User: The target is a VCBS repeat-containing protein from Mucilaginibacter, possibly just one domain of it: MKAIGIALLIVGFNLKACAETNNLPQWFLQSFSSLKLEKQYKVIQPCKPAFLEADFNGDKQNDIAVQIIDLKSKKRGLLIINGGQNNYFIFGCGKKFADETFSDTNWLNGWRVFKSRYAYKPTFNTDGDITGSKRVNLKFPAISIYSREDGDEIAGQYIYWNNNKYISTHQGE

The starting binder is a nanobody: QVQLVESGGGLVQPGRSLRLSCAASGYNIRYYFMAWYRQAPGKQRELVASIVGTRSTEYADSVKGRFTISRDNGKNTVYLQMNSLKPEDTAVYYCNVASLNYWGQGTQVTVSS

Structure prediction before any mutation:
Amino acid sequence: MKAIGIALLIVGFNLKACAETNNLPQWFLQSFSSLKLEKQYKVIQPCKPAFLEADFNGDKQNDIAVQIIDLKSKKRGLLIINGGQNNYFIFGCGKKFADETFSDTNWLNGWRVFKSRYAYKPTFNTDGDITGSKRVNLKFPAISIYSREDGDEIAGQYIYWNNNKYISTHQGE
Amino acid sequence: QVQLVESGGGLVQPGRSLRLSCAASGYNIRYYFMAWYRQAPGKQRELVASIVGTRSTEYADSVKGRFTISRDNGKNTVYLQMNSLKPEDTAVYYCNVASLNYWGQGTQVTVSS
């Protein structure tokens, strides 16, 4: 009887494959294509979750962040498309983050939506020594990115909407 | 006292090696991007190498294959191993948390025949 084999293949393959690799909303896929981003970038899913979805810019429409790779340089990065808008935002892929010297996210192996009203960033004296941390008020959900090493999250950063753009800051201790 | 202290510079002949050290006190380097920069007289400061975690590194093209950045989190110290030194590597070398605009004294490296 072929029904058991066909049903197991269809159910198992479709449930697992669709749930993990093809869950990007259609509006995002349409925006990615209409902005012609596929000519330069490929969406990748190097870690879970496969993408982040929240109202990152506070306009009450969901926005999406994905990890990408630049097809020419092979440098990884992040792409954010705000729902209902015609523009996009890229970190990495050869572009420096605001406070970092790395031009890619090859180091990144963990990320999440960060919904706290507050984040903390380090403070420095004029000699460049860390003197403590400063609270940053977050009006909207942010993106937390990090590397996980030996059970710890290290190199933590927040990406958040501020004055009509996404900016990043190093997480404070 | 919270600071980064660079050491290990000196005068060496071309082709030789030096190992720079950057000892941190007052915070744990494990959690940060750490970098070496250099500034030659009359030139802009440039990024030489950066490290995050134990394995993720990036290098300026001019030093790839010759310099190696590393860290020892137990000693709270970042290293720059500089091999096959050239006269154009002559500069003051600075260690810092990546992307900071604050600089200590640095350590002088002079490569001269």

Where does it sit?

Reply: It covers a surface where acidic residues, including target D99, E149, D152 and E173, surround hydrophobic ones, including target F102, W107, F124, I130 and I154. All three CDRs and a little framework take part. Numbering runs sequentially along each chain, without an antibody scheme. These structures and binding effects are model predictions, and experiments might show something different.

User: What does the first trial, Y32S/T57V/S99Y, do?

Reply: It ranks worse, so the start remains the working design. Binder Y32 in CDR1 lies against target I130 and H170 and hydrogen-bonds to E173, a reach serine lacks. Binder T57 only grazes target F102, and binder S99 meets target D99. The variant has no reliable placement, so its new contacts are unknown.

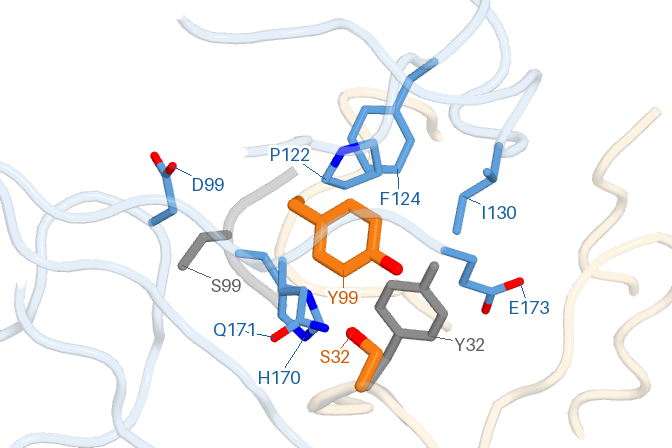
S99Y and Y32S overlaid on the earlier pose near target D99, I130 and H170, with old side chains gray, new ones orange and target residues blue. These views use one predicted model apiece and draw its polar contacts as dashes; the text counts only contacts that most of the models share.

User: And F33E/G53K, in CDR1 and CDR2?

Reply: Predicted binding is far weaker, with no dependable pose. Binder F33 rests on target F102, W107 and A155 and touches E100, so glutamate would bring charge into a greasy patch beside another acid. Lysine adds bulk where binder G53 skims target E149 and I154.

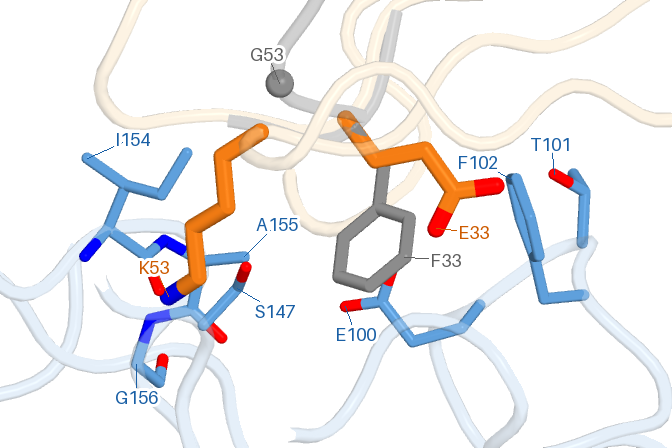
F33E and G53K overlaid on the earlier pose near target F102, I154 and A155.

User: How about Y27I/S50M/S99K?

Reply: This ranks far worse, and its placement is uncertain. Binder Y27 loses the ring that meets target I130, and methionine cannot reproduce binder S50's hydrogen bond to target T101. Lysine near target D99 looks complementary, but any benefit fails to rescue the combination.

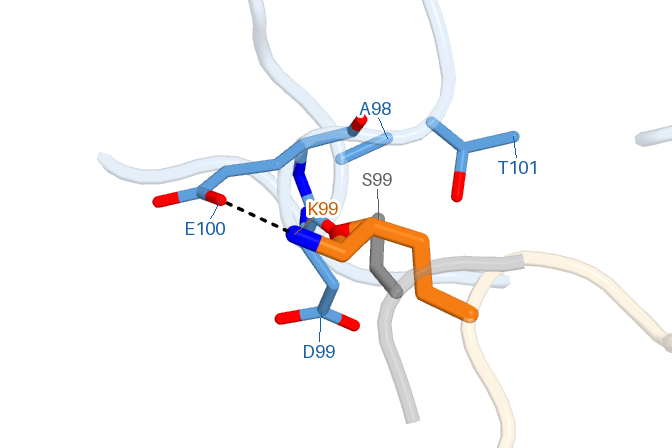
S99K beside target A98, D99, E100 and T101.

User: What happens with T54S/A98R/N101G?

Reply: Predicted binding is stronger, and this becomes the working design. In CDR3, binder A98 only touches target T101, whereas arginine reaches target F124 and forms a salt bridge with D99. Binder S54 keeps threonine's hydrogen bonds to target E149, and binder G101 brushes target T126 where asparagine has no lasting contact. Binder Y31 also gains a hydrogen bond to target D152. The trial does not separate the three mutations' contributions.

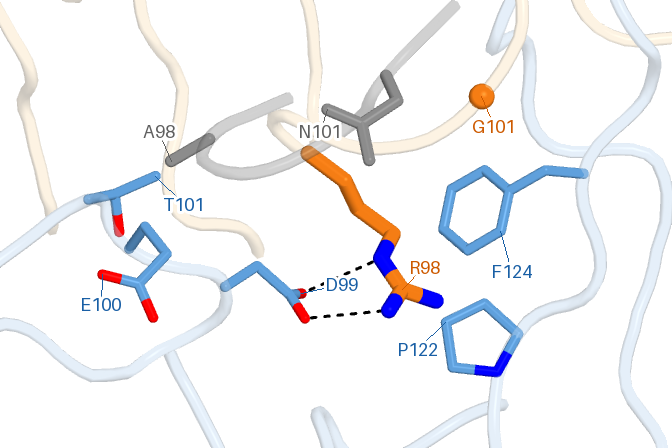
A98R and N101G with target D99, T101 and F124.

User: What about T57D/R98E?

Reply: It ranks far worse and cannot be placed reliably. Binder R98's salt bridge to target D99 would give way to a pairing of like charges, and binder position 57, marginal to target F102, turns acidic too. Repulsion is a plausible cause.

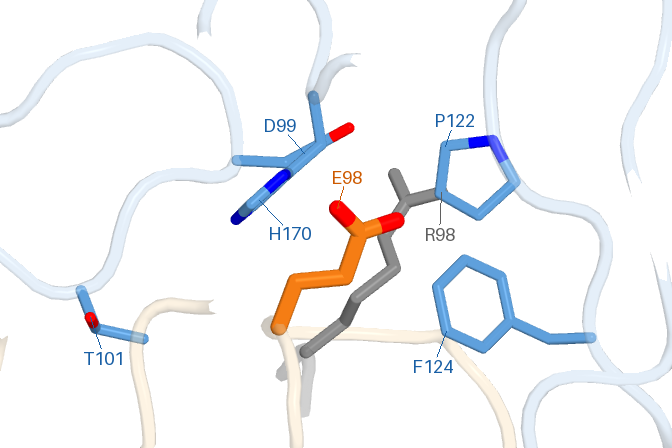
R98E near target D99 and F124.

User: And Y31F/G53Y/E58V?

Reply: Far weaker binding is predicted, without a trustworthy pose. Phenylalanine lacks the hydroxyl that binder Y31 can offer target D152, and tyrosine may crowd binder position 53. Valine cannot replace binder E58's salt bridge to target K96 or its hydrogen bonds to S103 and the D104 backbone.

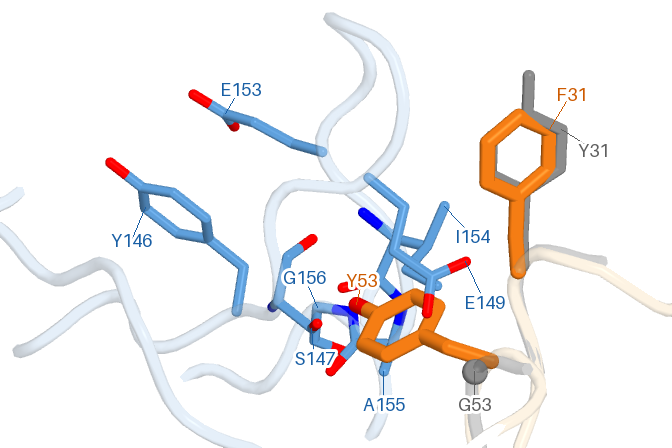
Y31F and G53Y overlaid on the earlier pose near target E149, I154 and A155.

User: What comes of G53N/N96S/V97L?

Reply: The variant ranks far worse. Binder N53 gains a hydrogen bond to target S147, but binder R30 loses its bond to the target E149 backbone, and binder Y31 its bond to target D152. In CDR3, S96 gives up asparagine's faint contact with the target, and L97 keeps target I130 but loses F124. The new bond may not repay these disturbances.

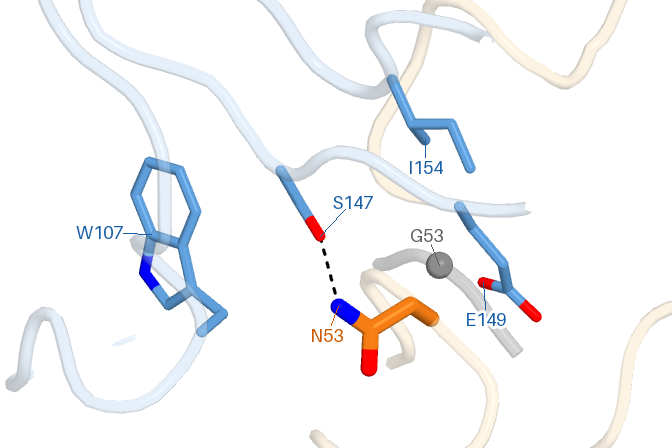
G53N among target W107, S147, E149 and I154.

User: What if S54T/G101N restores two starting residues?

Reply: Predicted binding is far weaker. Binder T54 still bonds to target E149, and binder N101 skims target D127 and G128. However, binder Y31 loses its bond to target D152, and binder S50 its bond to the target T101 backbone. Since R98 remains, arginine alone seems insufficient for the earlier gain: S54, G101 or both matter, perhaps by letting the loops settle.

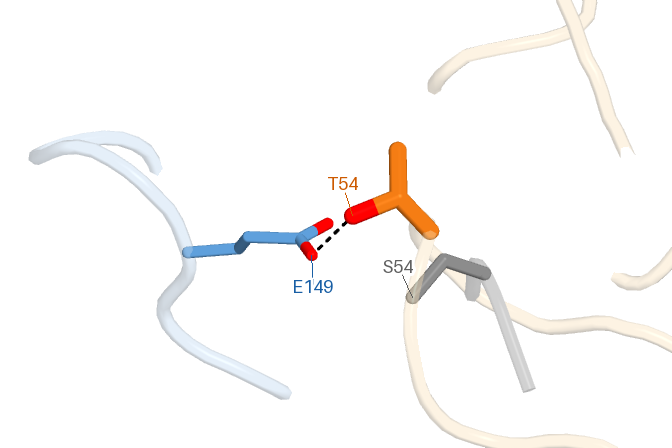
S54T beside target E149.

User: How does Y31N/Y32H/S56T fare?

Reply: It ranks far worse, with no convincing placement. Smaller polar residues replace the binder tyrosines covering target I154, I130 and H170, probably leaving that surface less well covered. Threonine also adds a branch where binder S56 meets target F102 and W107.

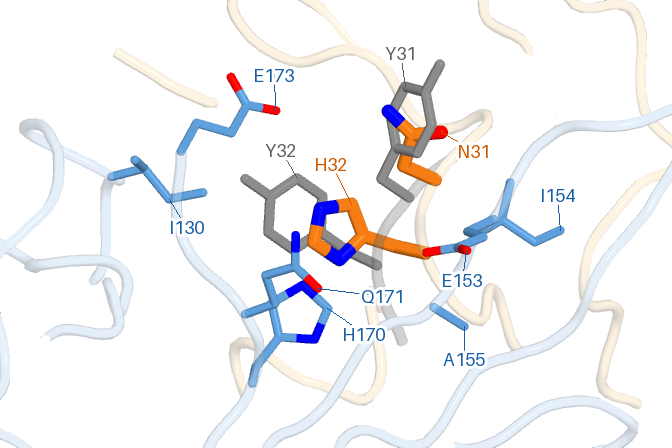
Y31N and Y32H near target I130, I154 and H170.

User: And R30L/F33H/G101Y?

Reply: Here predicted binding is far weaker and the pose unresolved. Leucine cannot keep binder R30's salt bridge to target D152. Histidine puts a more polar ring where binder F33 meets target F102 and W107, and tyrosine makes binder position 101 bulky beside target T126. Any of these could contribute.

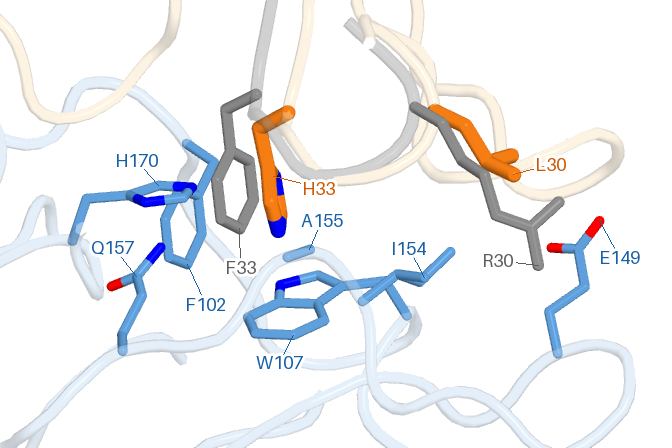
F33H and R30L with target F102, W107, E149 and I154.

User: What does Y27F/Y31H/V97I give?

Reply: A design that ranks far worse. Binder F27 and I97 both retain target I130, though I97 loses F124. Binder H31 keeps a backbone bond to target H170 but loses tyrosine's contacts with D152, I154 and A155. That is the most visible damage, though the mutation is not tested alone.

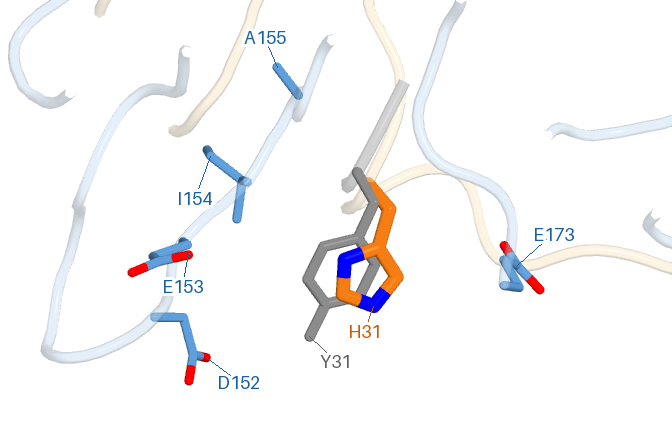
Y31H beside target D152, I154 and A155.

User: What about I29L/F33P, both in CDR1?

Reply: Predicted binding is weaker. Binder position 29 has no persistent target contact either way. Binder P33 still meets target F102, A155 and H170 but no longer reaches A98, W107 or Q157, and binder S50 loses target F102. The missing ring is the likelier cause, although leucine could alter the loop internally.

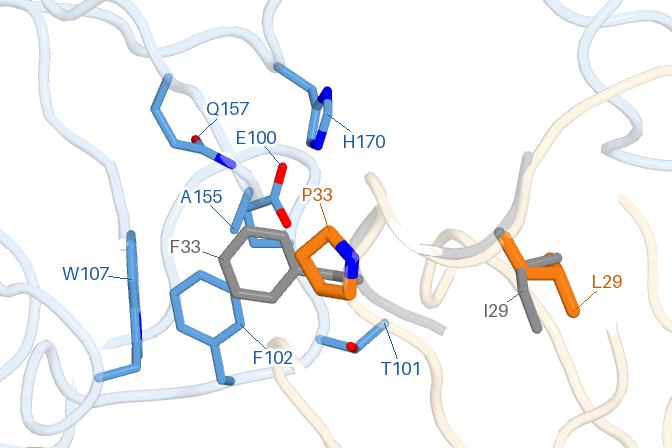
F33P and I29L with target F102, W107 and A155.

User: And F33T/V97Y/R98Y?

Reply: The combination ranks far worse. Binder T33 only grazes target F102 and H170. Binder Y97 keeps valine's partners, target F124 and I130, while binder Y98 trades the salt bridge to target D99 for hydrogen bonds to T101 and the F102 backbone. Those additions apparently do not offset the losses.

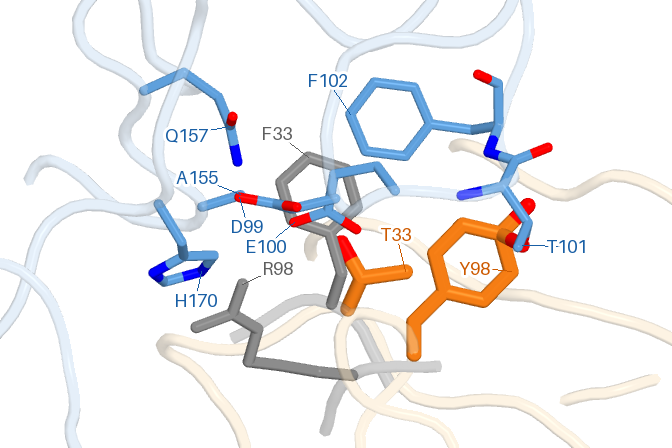
F33T and R98Y with target D99, T101 and F102.

User: How does S56W/Y102R do?

Reply: It ranks better and is carried forward as the working design. In CDR2, serine touches target F102 and W107, while tryptophan lies against N106 and W107, plausibly covering more surface. In CDR3, R102 keeps tyrosine's backbone bond to target G128 but drops T126 and D127. Binder Y32 also gains contact with target E173. The contacts make W56 the easier explanation, but neither mutation is isolated.

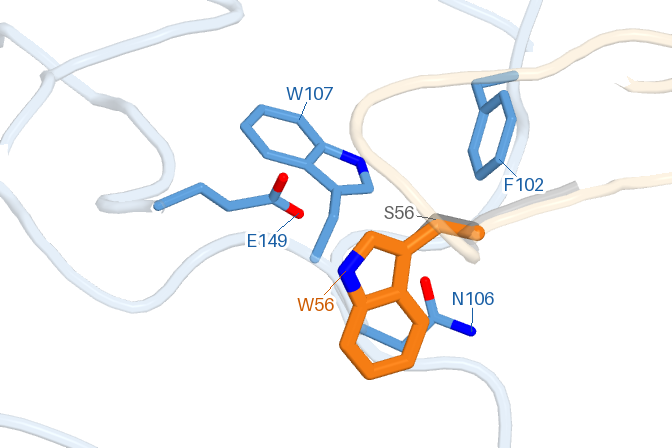
S56W beside target F102, N106 and W107.

User: What is the effect of F33L/A35V/R102N?

Reply: Predicted binding becomes far weaker. Binder L33 touches target T101 and F102 but loses A98, W107 and A155, and binder V35 loses alanine's slight contact with target T101. Binder N102 recovers target T126 and D127, to no net benefit. Hydrophobicity alone may not be enough at binder position 33.

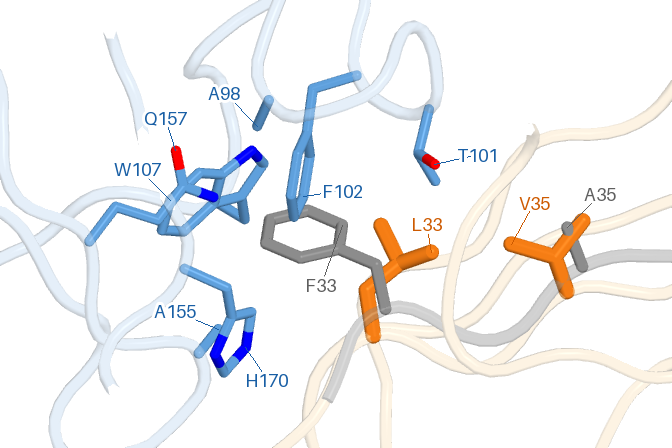
F33L and A35V with target T101, F102 and W107.

User: And N28P/Y31F/S54L?

Reply: This ranks far worse. Binder F31 keeps target I154 and its backbone bonds but loses D152. Binder L54 keeps only its backbone bond and packing with target E149, and binder P28 loses asparagine's light touch on target E173. Removing both hydroxyls plausibly costs the binder its hold on these acids.

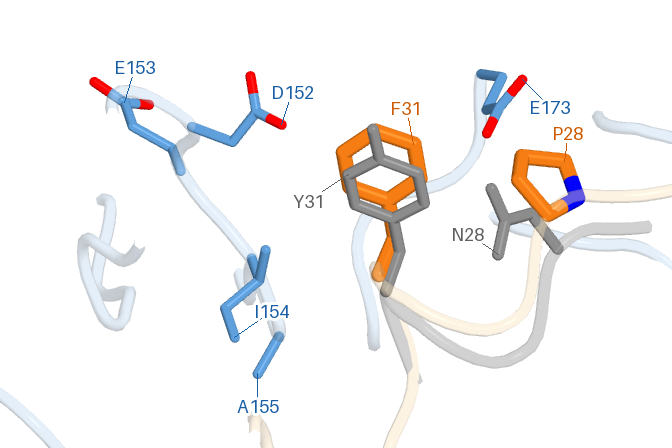
Y31F and N28P near target D152, I154 and E173.

User: What happens with R30Y/F33S/S54K?

Reply: Predicted binding is far weaker, and the pose moves. Binder Y30 hydrogen-bonds to target D152 in place of arginine's salt bridge, and binder S33 retains only target F102. Binder K54 exchanges serine's side-chain bond to target E149 for a salt bridge to D150, which seemingly cannot compensate for the loosened CDR1.

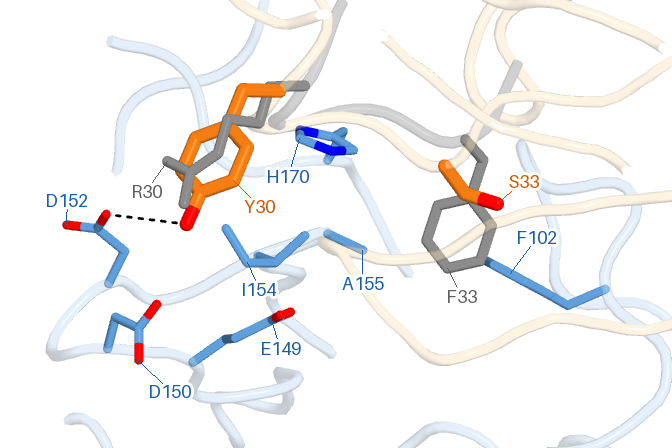
F33S and R30Y with target F102, D152 and I154.

User: How about Y27F/E58S/R102H?

Reply: It ranks worse. Binder F27 leaves target I130, and binder H102 loses the backbone bond to target G128. Binder S58 keeps target F102 but loses glutamate's hydrogen bonds around S103. Removing the like charge near target D104 does not rescue the combination.

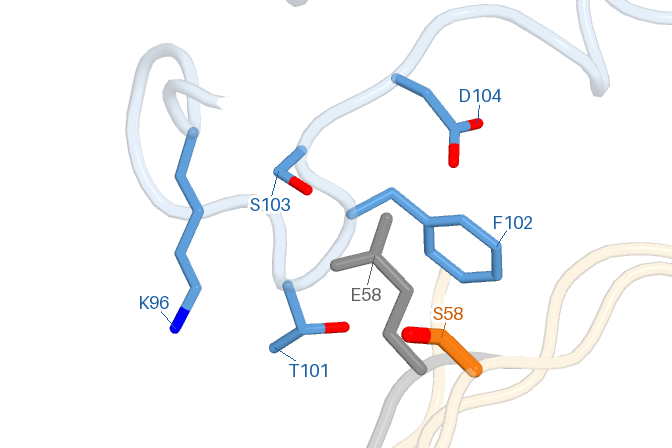
E58S near target F102, S103 and D104.

User: Which design comes out best overall?

Reply: The one carrying T54S/S56W/A98R/N101G/Y102R: QVQLVESGGGLVQPGRSLRLSCAASGYNIRYYFMAWYRQAPGKQRELVASIVGSRWTEYADSVKGRFTISRDNGKNTVYLQMNSLKPEDTAVYYCNVRSLGRWGQGTQVTVSS

It ranks far better than the start, and its predicted interface is moderately confident.

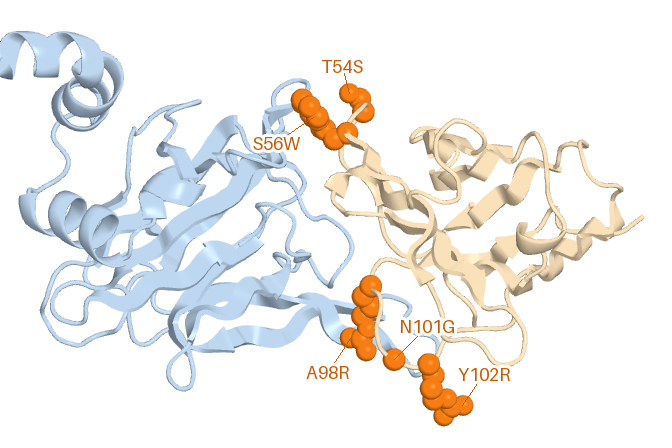
The whole final complex, with the target pale blue, the binder pale orange and side chains that differ from the start as orange spheres.

User: So what does this target want from a binder?

Reply: The predictions favor aromatic cover for its hydrophobic patches and polar partners for the surrounding acids, though mutations come in groups, so each preference is an inference. In CDR1, that means binder F33 against target F102 and W107, binder Y31 over target I154 with its hydroxyl toward D152, binder Y32 over target I130 and H170, and binder R30 paired with target D152.

In CDR2, they favor glycine at 53, a small hydroxyl at 54 for target E149, W56 against target W107, and E58 bonding around target S103. In CDR3, they favor compact V97 against target F124 and I130, with R98 beside target D99, although the final model shows packing there without the salt bridge. G101 follows, then R102 with a backbone bond to target G128.

The predictions argue against replacing binder F33 or Y31, enlarging G53, putting an acid beside target D99, or gaining an isolated polar contact at the expense of CDR1's fit.